The target is the NIF system FeS cluster assembly NifU C-terminal domain-containing protein from the Parcubacteria group.

Target sequence: MQKNKSTNKNIIDQIKKEIDKLRPFIQEDGGDVEFVSFDKKTGTVEVELMGHCVGCPLSTITLKQGLEKNLQQAVPEVKEVIAI

Starting nanobody, numbered sequentially along the chain: EVQLLESGGGLVQPGGSLRLSCAASGFTSYRDLDSWVRQAPGKGPEWVSGIVSSINLIYYADSVQGRFTISRDNSKNTLYLQMNSLRAEDTAVYYCARTEFTFLKKPEEQLEDASRGQGTLVTVSS

Co-folded model of the target and the binder:
């Protein structure tokens, strides 16, 4: 049966799933990423970038650009990823 | 050790298309960053595009965004670059390159220790 999934929760679960695929890879580089919010009106995903130690920076550009393309392909409702 | 062999270069008119291939041999790693790099006559190397196929991360230089598409066929261990809307300034020898990916650097900054092939020449001329 084809049906539209319940909107925001199912989209958020898909977003979290895609982010979770990246987390072990990011953690090997000394950082982490966490889902913050999704705005269905703008298609904007907010994430928080984290390092586990002071002085272990992540390239915000590399993570944002990579995650954004990955999410757009897997979750069509996503238009943009921003880091806070 | 990995060995890389580029192919698919040639002479094409402005506005035309080409698809480049890079056949790789040797073992692979889930942290492989596969990139296309080009070097125009008399210029330094310029990173064009990269893919981390294990986690489907794809990156493009601003100069080719929207015109070039990178992809990889894991079953053939082959990297592709589909080049559309070609311009004279795309004329260069194109190399594929493989290095270990890190989130700690921008994608274009990760070529220093890359393995490279011998290149394939693309000439865009009317």
């Amino acid at each position: 049966m084809q049906k539209n999934k319940s909107t925001n929760k199912n989209i958020i679960d898909q977003i979290k799933k895609e982010i979770d695929k990246l987390r072990p890879f990011i953690q090997e580089d000394g950082g982490d990423v966490e889902f913050v919010s999704f705005d269905k009106k703008t298609g904007t995903v907010e994430v928080e970038l984290m390092g586990h130690c002071v002085g272990c920076p992540l390239s915000t550009i590399t993570l944002k650009q990579g995650l954004e393309k990955n999410l757009q392909q897997a979750v069509p409702e996503v238009k943009e990823v921003i880091a806070i | 050790e990995v060995q890389l062999l580029e192919s698919g270069g040639g002479l094409v008119q402005p506005g035309g298309s080409l698809r480049l291939s890079c056949a790789a041999s040797g073992f692979t790693s889930y942290r492989d960053l596969d990139s296309w790099v080009r070097q125009a006559p008399g210029k330094g190397p310029e990173w064009v595009s990269g893919i981390v196929s294990s986690i489907n991360l794809i990156y493009y230089a601003d100069s080719v965004q929207g015109r070039f598409t990178i992809s990889r066929d894991n079953s053939k261990n082959t990297l592709y670059l589909q080049m559309n809307s070609l311009r004279a300034e795309d004329t260069a020898v194109y190399y594929c390159a493989r290095t270990e990916f890190t989130f700690l650097k921008k994608p274009e900054e990760q070529l220093e220790d890359a393995s490279r092939g011998q290149g394939t020449l693309v000439t865009v001329s009317s």

All structures and binding outcomes here come from computer prediction, not measurement.

Where T99A and L104T are made, the nanobody's predicted affinity climbs. Both lie in CDR3, where position 99 has no stable target contact before or after. Leu104 rests against target Asp29 and Leu58, whereas the smaller Thr104 only grazes them, along with Pro57 and Ser59. A compact polar residue may suit this spot, though either substitution could be responsible. This mutant becomes the template.

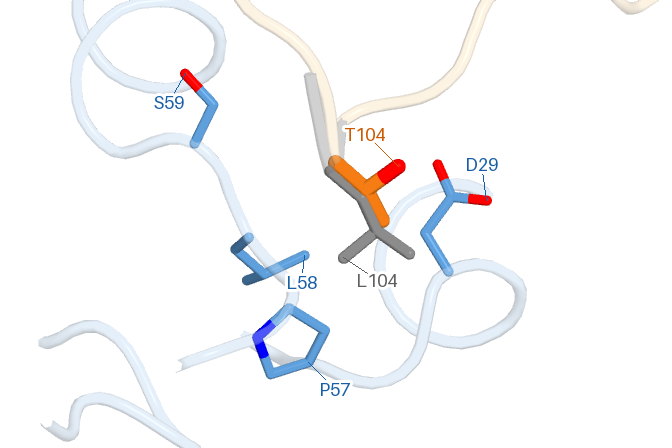
L104T beside target Asp29, Pro57, Leu58 and Ser59, with the old side chain gray, the new one orange and target residues blue. Each close-up shows one of several predicted models, with close polar atoms joined by dashes; the text counts only contacts that most of the models share.

Consider T102K, which is predicted to worsen binding sharply. Thr102 in CDR3 lightly contacts target Asp29 and Thr62, and with lysine there the nanobody cannot be placed reliably. A positive charge near an aspartate looks attractive, but the long side chain probably lacks room. The template keeps threonine.

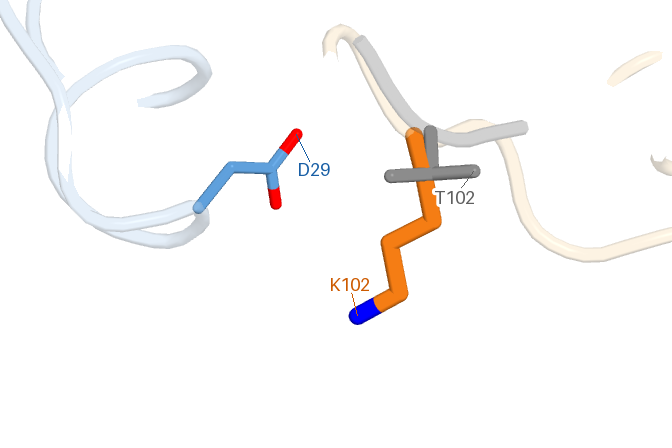
T102K beside target Asp29.

There is reason to expect that Y30R with V52L makes binding neither stronger nor weaker. In CDR1, Arg30 stays against target Phe25 and trades tyrosine's packing and hydrogen bond with Glu28 for a salt bridge. In CDR2, Leu52 meets target Phe25 more fully than valine does. However, binder Ile55 loses target Leu22 and binder Phe101 loses target Phe25, so gains and losses may cancel. Neither substitution is kept.

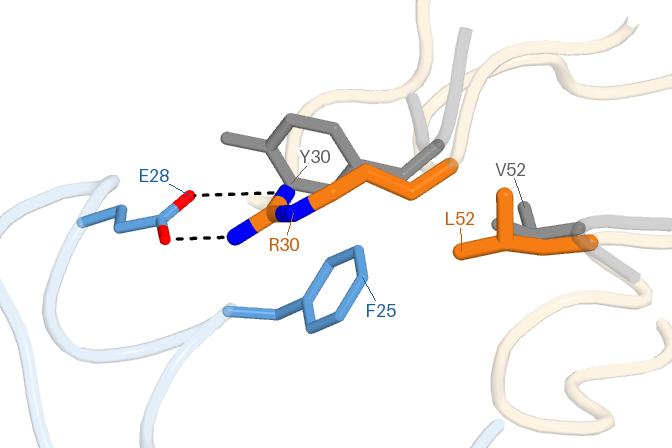
Y30R and V52L with target Phe25 and Glu28.

Modelled affinity after I55F and L57S, both in CDR2, stands about level with that of the template. Phe55 retains target Leu22 and Phe25 and adds a backbone hydrogen bond to Asn70, while the shorter Ser57 keeps target Gly66 but gives up Leu22. Binder Tyr30, Arg31 and Phe101 also shed some packing, perhaps offsetting the new bond. The template is unchanged.

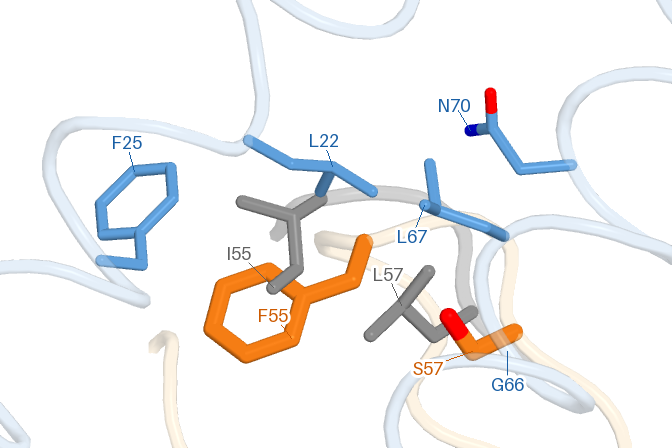
I55F and L57S with target Leu22, Phe25, Gly66 and Asn70.

Computed against the template, I58P with K106A is negative for binding. In CDR2, Pro58 settles against target Lys69, where isoleucine only brushes Gln65, Lys69 and Gln73. In CDR3, Ala106 loses the lysine's contact with target Ile61 and just reaches Thr62. That loss, or proline's constraint on the backbone, may explain the decline. Both are dropped.

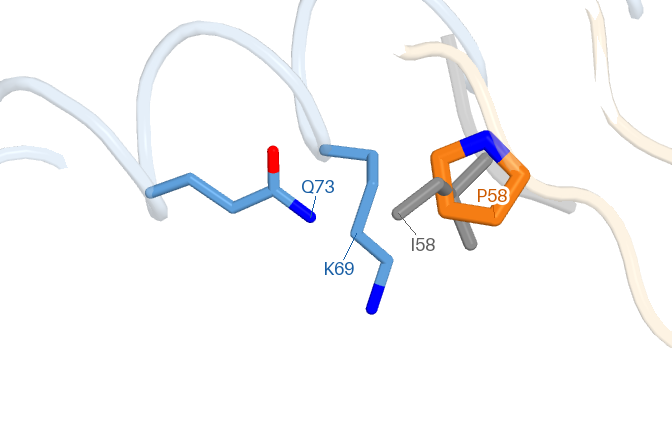
I58P near target Lys69 and Gln73.

For the L57F and F103Y mutant, the predicted verdict is a severely impaired binder. Phe57 adds target Leu67 and Asn70 to its existing partners. In CDR3, Phe103 lies among target Phe25, Ile26, Asp29, Thr62 and Leu63; tyrosine leaves Leu63, reaches Cys53 and loses the backbone hydrogen bonds to Asp29 and Ser59. Its hydroxyl may be unwelcome in this largely apolar pocket, although Phe57 could share the blame. Neither is retained.

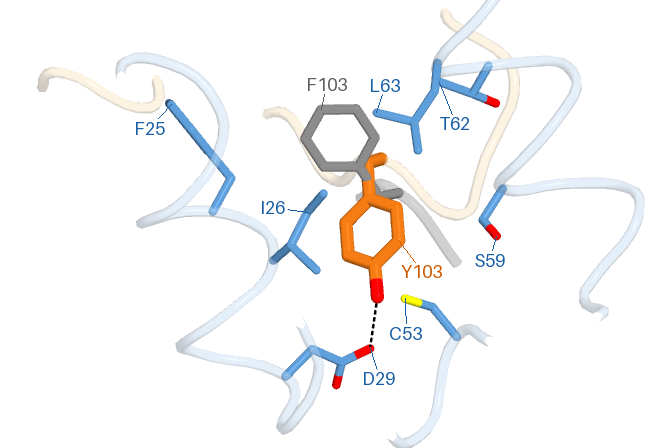
F103Y among target Phe25, Ile26, Asp29, Cys53, Ser59, Thr62 and Leu63.

Where T102K and T104Y are made together, computed affinity falls steeply. The threonines' light contacts around target Asp29 give way to a complex with no dependable arrangement. T102K does this alone, so we learn only that Tyr104 fails to rescue it. The template stands.

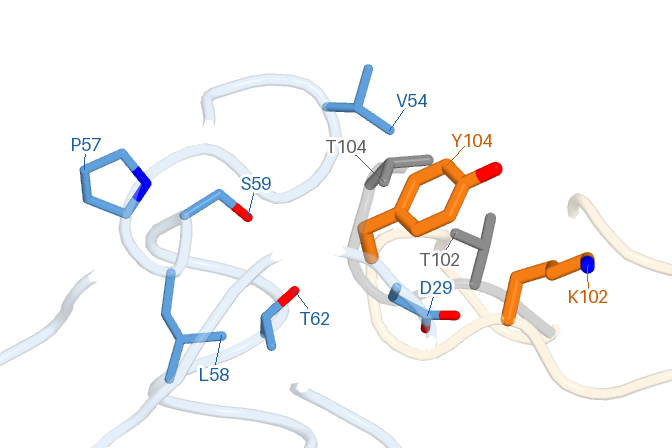
T102K and T104Y near target Asp29, Pro57, Leu58, Ser59 and Thr62.

Consider I55L with I58L, a pair predicted to improve binding. Leu55 gives up target Leu22, keeps Phe25 and gains a backbone hydrogen bond to Asn70. Binder Leu58 turns a glancing contact with target Lys69 into real packing, although binder Tyr30, Arg31 and Phe101 lose some of theirs. Moving the side-chain branch away from the backbone may help CDR2 settle against the helix. Both enter the template.

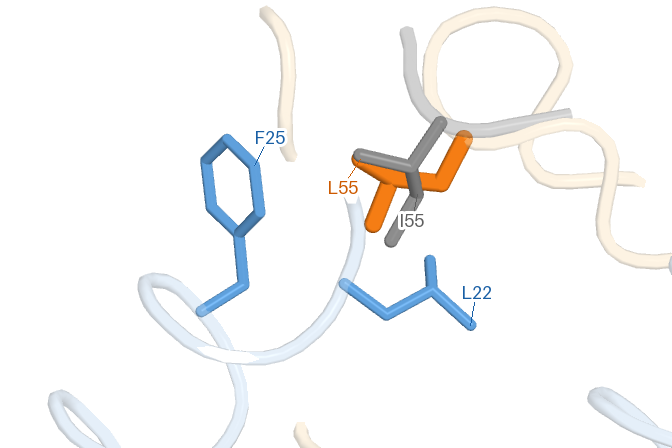
I55L beside target Leu22 and Phe25.

There is reason to expect that F103S with K106L makes binding much weaker. Serine removes the ring that lies against target Phe25, Ile26 and Leu63, leucine replaces the lysine alongside target Ile61, and no trustworthy binding mode emerges. An emptied hydrophobic pocket seems the likelier cause, but the pair does not separate the effects. Both are discarded.

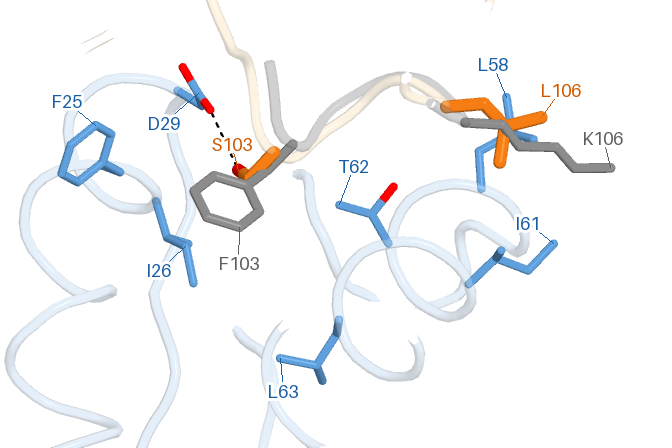
F103S and K106L with target Phe25, Ile26, Asp29, Ile61 and Leu63.

Predicted affinity after N56Q and P107L stands far below that of the template. Asn56 in CDR2 hydrogen-bonds to target Gln73 and, through its backbone, to Asn70; the longer glutamine makes neither bond. Leu107 in CDR3, like proline, only skims the target, while binder Leu58, Tyr59 and Phe103 each lose a packing contact. Asparagine's exact reach may matter, as may proline's rigidity, and the template keeps both.

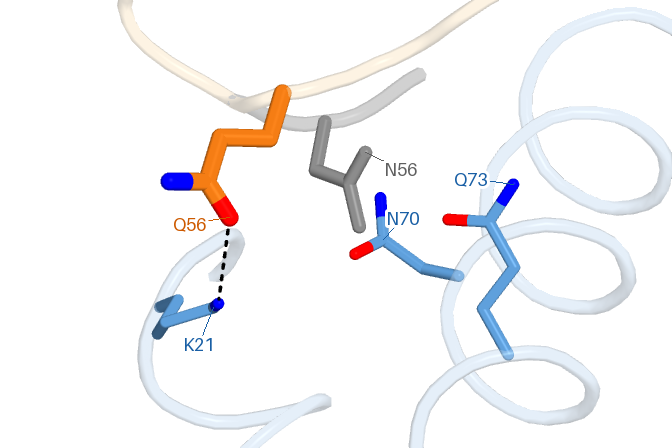
N56Q near target Lys21, Asn70 and Gln73.

Computed against the template, L55I with N56D comes out negative for binding. Ile55 recovers target Leu22, and some packing returns elsewhere, but Asp56 loses the hydrogen bond to target Gln73 and binder Leu58 leaves target Lys69. Aspartate adds a charge and lacks asparagine's side-chain donor, which may outweigh the recovered contacts. The pair is set aside.

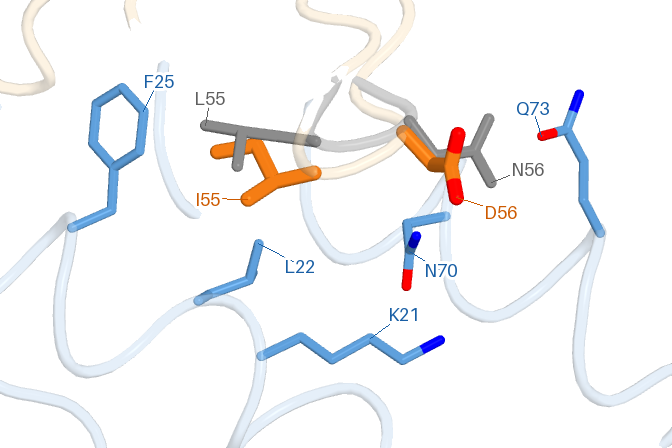
L55I and N56D with target Leu22, Phe25, Asn70 and Gln73.

For the L58Y and Y59L mutant, the modelled verdict is a greatly impaired binder, with no reliable placement. In the template, binder Leu58 meets target Lys69, while Tyr59 lies across target Thr62, Gln65 and Gly66 and hydrogen-bonds to the Thr62 backbone. Glycine leaves a flat patch on a helix that plausibly suits a ring better than leucine, though added bulk at binder position 58 could also hurt. Neither is adopted.

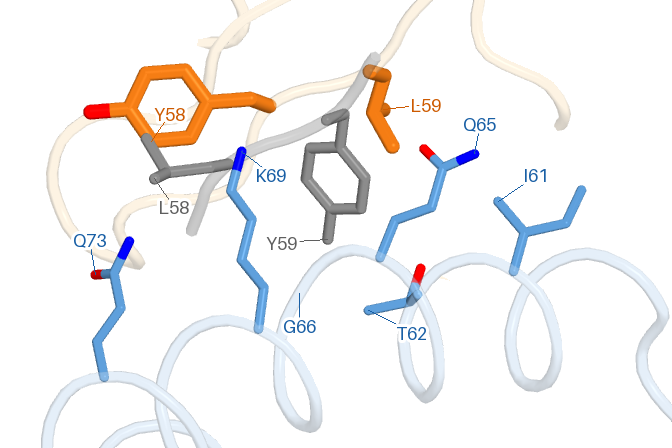
L58Y and Y59L along target Thr62, Gln65, Gly66 and Lys69.

Where Y30V is made, predicted affinity climbs. In this template Tyr30 no longer leans on target Glu28, and valine preserves its remaining contact, with target Phe25. The gain belongs to this substitution alone, but the contacts do not explain it; a small hydrophobic group apparently suffices. Val30 joins the template.

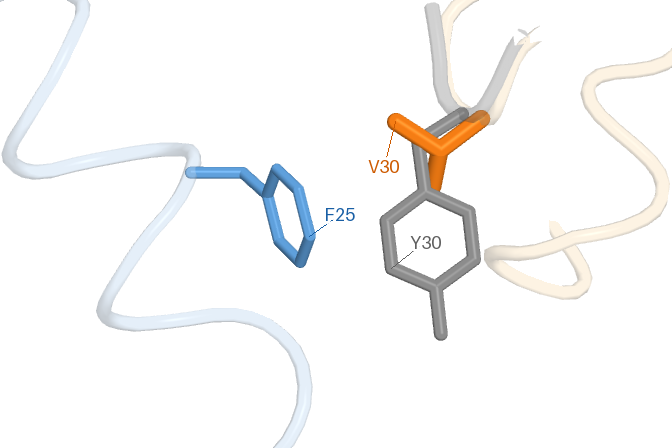
Y30V beside target Phe25.

Consider T104F, which is expected to worsen binding greatly. Thr104 now sits against target Pro57, whereas phenylalanine only grazes Asp29, Leu58 and Ser59. Binder Phe103 also loses its main-chain hydrogen bond with target Ser59, and binder Lys106 leaves target Ile61. The ring seems too bulky for CDR3 to stay seated against this target loop, so threonine stays.

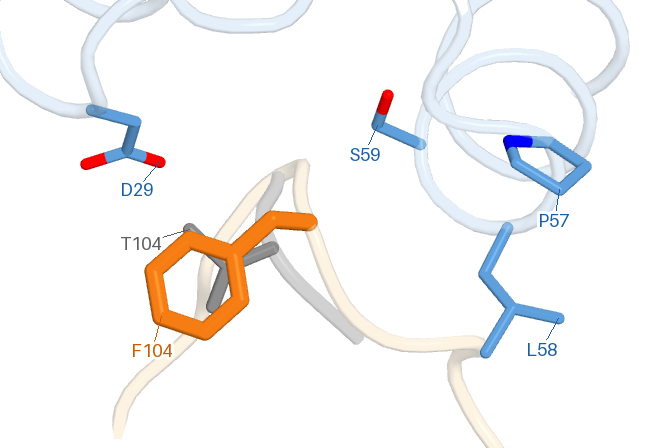
T104F beside target Asp29, Pro57, Leu58 and Ser59.

There is reason to expect that T102S with P107E makes binding far weaker. Ser102 preserves the hydrogen bond that Thr102 now makes to target Asp29, while Glu107 loses proline's light touch on target Thr62. Despite new contacts from binder Tyr60 and Thr104, Tyr59 lets go of target Thr62 and Asn56 loses its bond to target Asn70. Removing the proline may loosen CDR3 and disturb CDR2, but the lost threonine methyl could also matter. Neither goes forward.

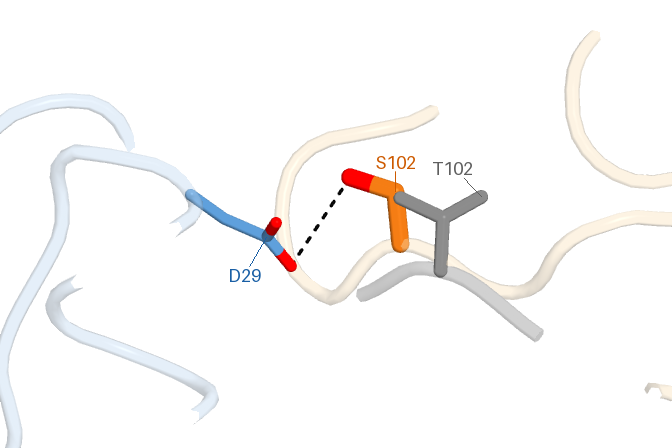
T102S beside target Asp29.

Computed affinity after N56D and Y59G stands far below that of the template. Asp56 again loses target Gln73, and Gly59 retains only a faint contact with target Gln65. The nanobody shifts, and CDR3 loses hydrogen bonds from Thr102 to target Asp29 and from Phe103 to target Ser59. This suggests that the CDR2 contacts help position the whole interface. The mutant is rejected.

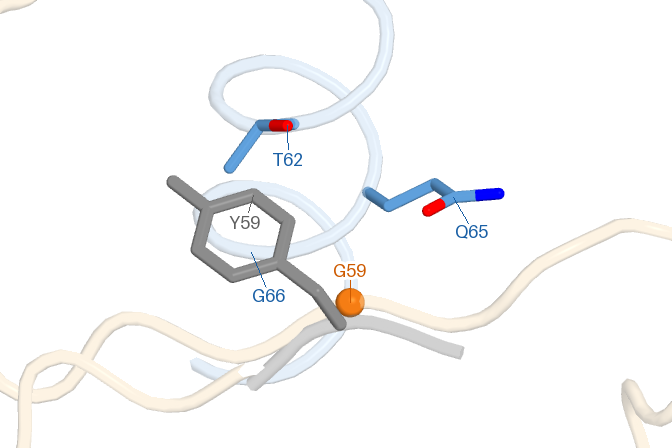
Y59G with target Thr62, Gln65 and Gly66.

Computed against the template, Y59H with T102H is strongly negative for binding, and the complex has no convincing geometry. His59 is aromatic but probably too short to reproduce tyrosine's bond to the target Thr62 backbone, while His102 may crowd target Asp29. Either could be enough, and neither is kept.

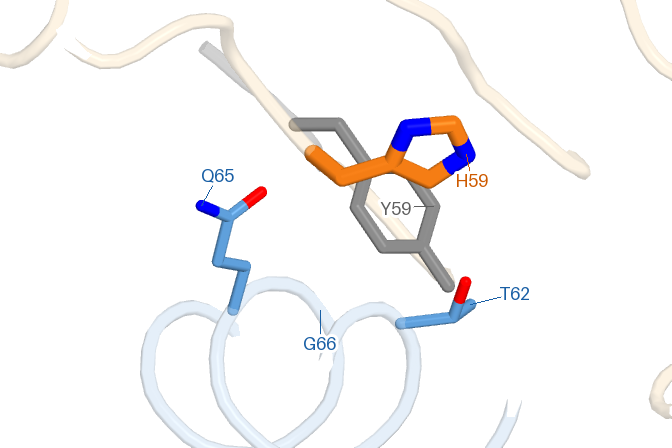
Y59H with target Thr62, Gln65 and Gly66.

For the Y59I and F103S mutant, the predicted verdict is a heavily impaired binder whose position on the target is uncertain. It lacks both the ring over target Gly66 and the ring against target Ile26 and Leu63. Neither branched isoleucine nor small, polar serine seems likely to replace that surface. The template is retained.

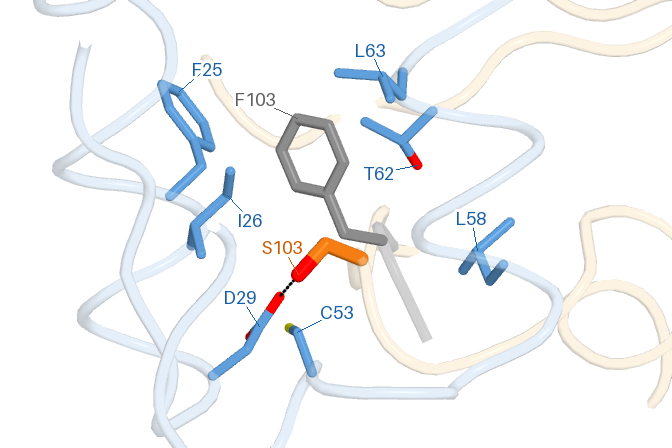
F103S among target Phe25, Ile26, Asp29, Thr62 and Leu63.

Where L55N and Y59L are made, modelled affinity drops sharply, again without a credible binding mode. Asn55 puts a polar amide where leucine meets target Phe25, and Leu59 has no hydroxyl to offer the target Thr62 backbone. Both mutants containing Y59L fare badly, which implicates that substitution without isolating it. The pair is dropped.

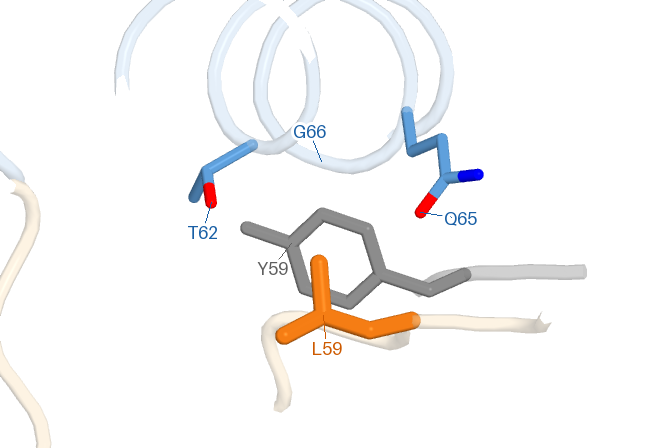
Y59L with target Thr62, Gln65 and Gly66.

The best design overall carries Y30V, I55L, I58L, T99A and L104T. It is predicted to bind far better than the starting nanobody, and its interface is modelled with confidence.

Final sequence: EVQLLESGGGLVQPGGSLRLSCAASGFTSVRDLDSWVRQAPGKGPEWVSGIVSSLNLLYYADSVQGRFTISRDNSKNTLYLQMNSLRAEDTAVYYCARAEFTFTKKPEEQLEDASRGQGTLVTVSS

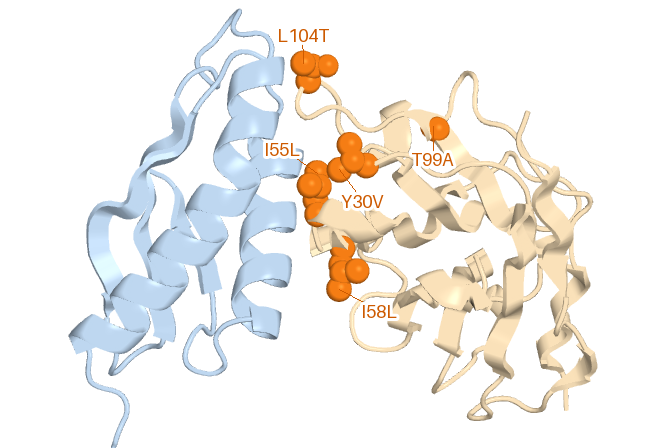
The final complex, with the target pale blue, the binder pale orange and side chains that differ from the start as orange spheres.

The predictions favor a binder with two aromatic anchors: Phe103 against target Phe25, Ile26 and Leu63, and Tyr59 across target Thr62, Gln65 and Gly66. Every mutant replacing either fares much worse, even with another aromatic residue, although each also carries a second substitution.

Around these anchors, they favor compact polar residues: Thr102 bonding to target Asp29, Thr104 beside target Pro57, and Asn56 bonding to target Asn70 and Gln73. Modest aliphatic side chains suit the remaining surface, with binder Val30 and Leu55 on target Phe25, binder Leu57 on target Leu22 and Gly66, and binder Leu58 along target Lys69. Binder Arg31 forms salt bridges with target Glu28 and Asp29, though no mutant tests its importance.

The clearest things to avoid are lysine at binder position 102 and phenylalanine at 104, each of which greatly lowers predicted binding on its own. The paired substitutions also argue, less directly, against replacing Asn56, Lys106 or Pro107. Extra contacts are no guarantee of improvement, and the predictions prefer small adjustments that leave both rings and their neighboring hydrogen bonds in place.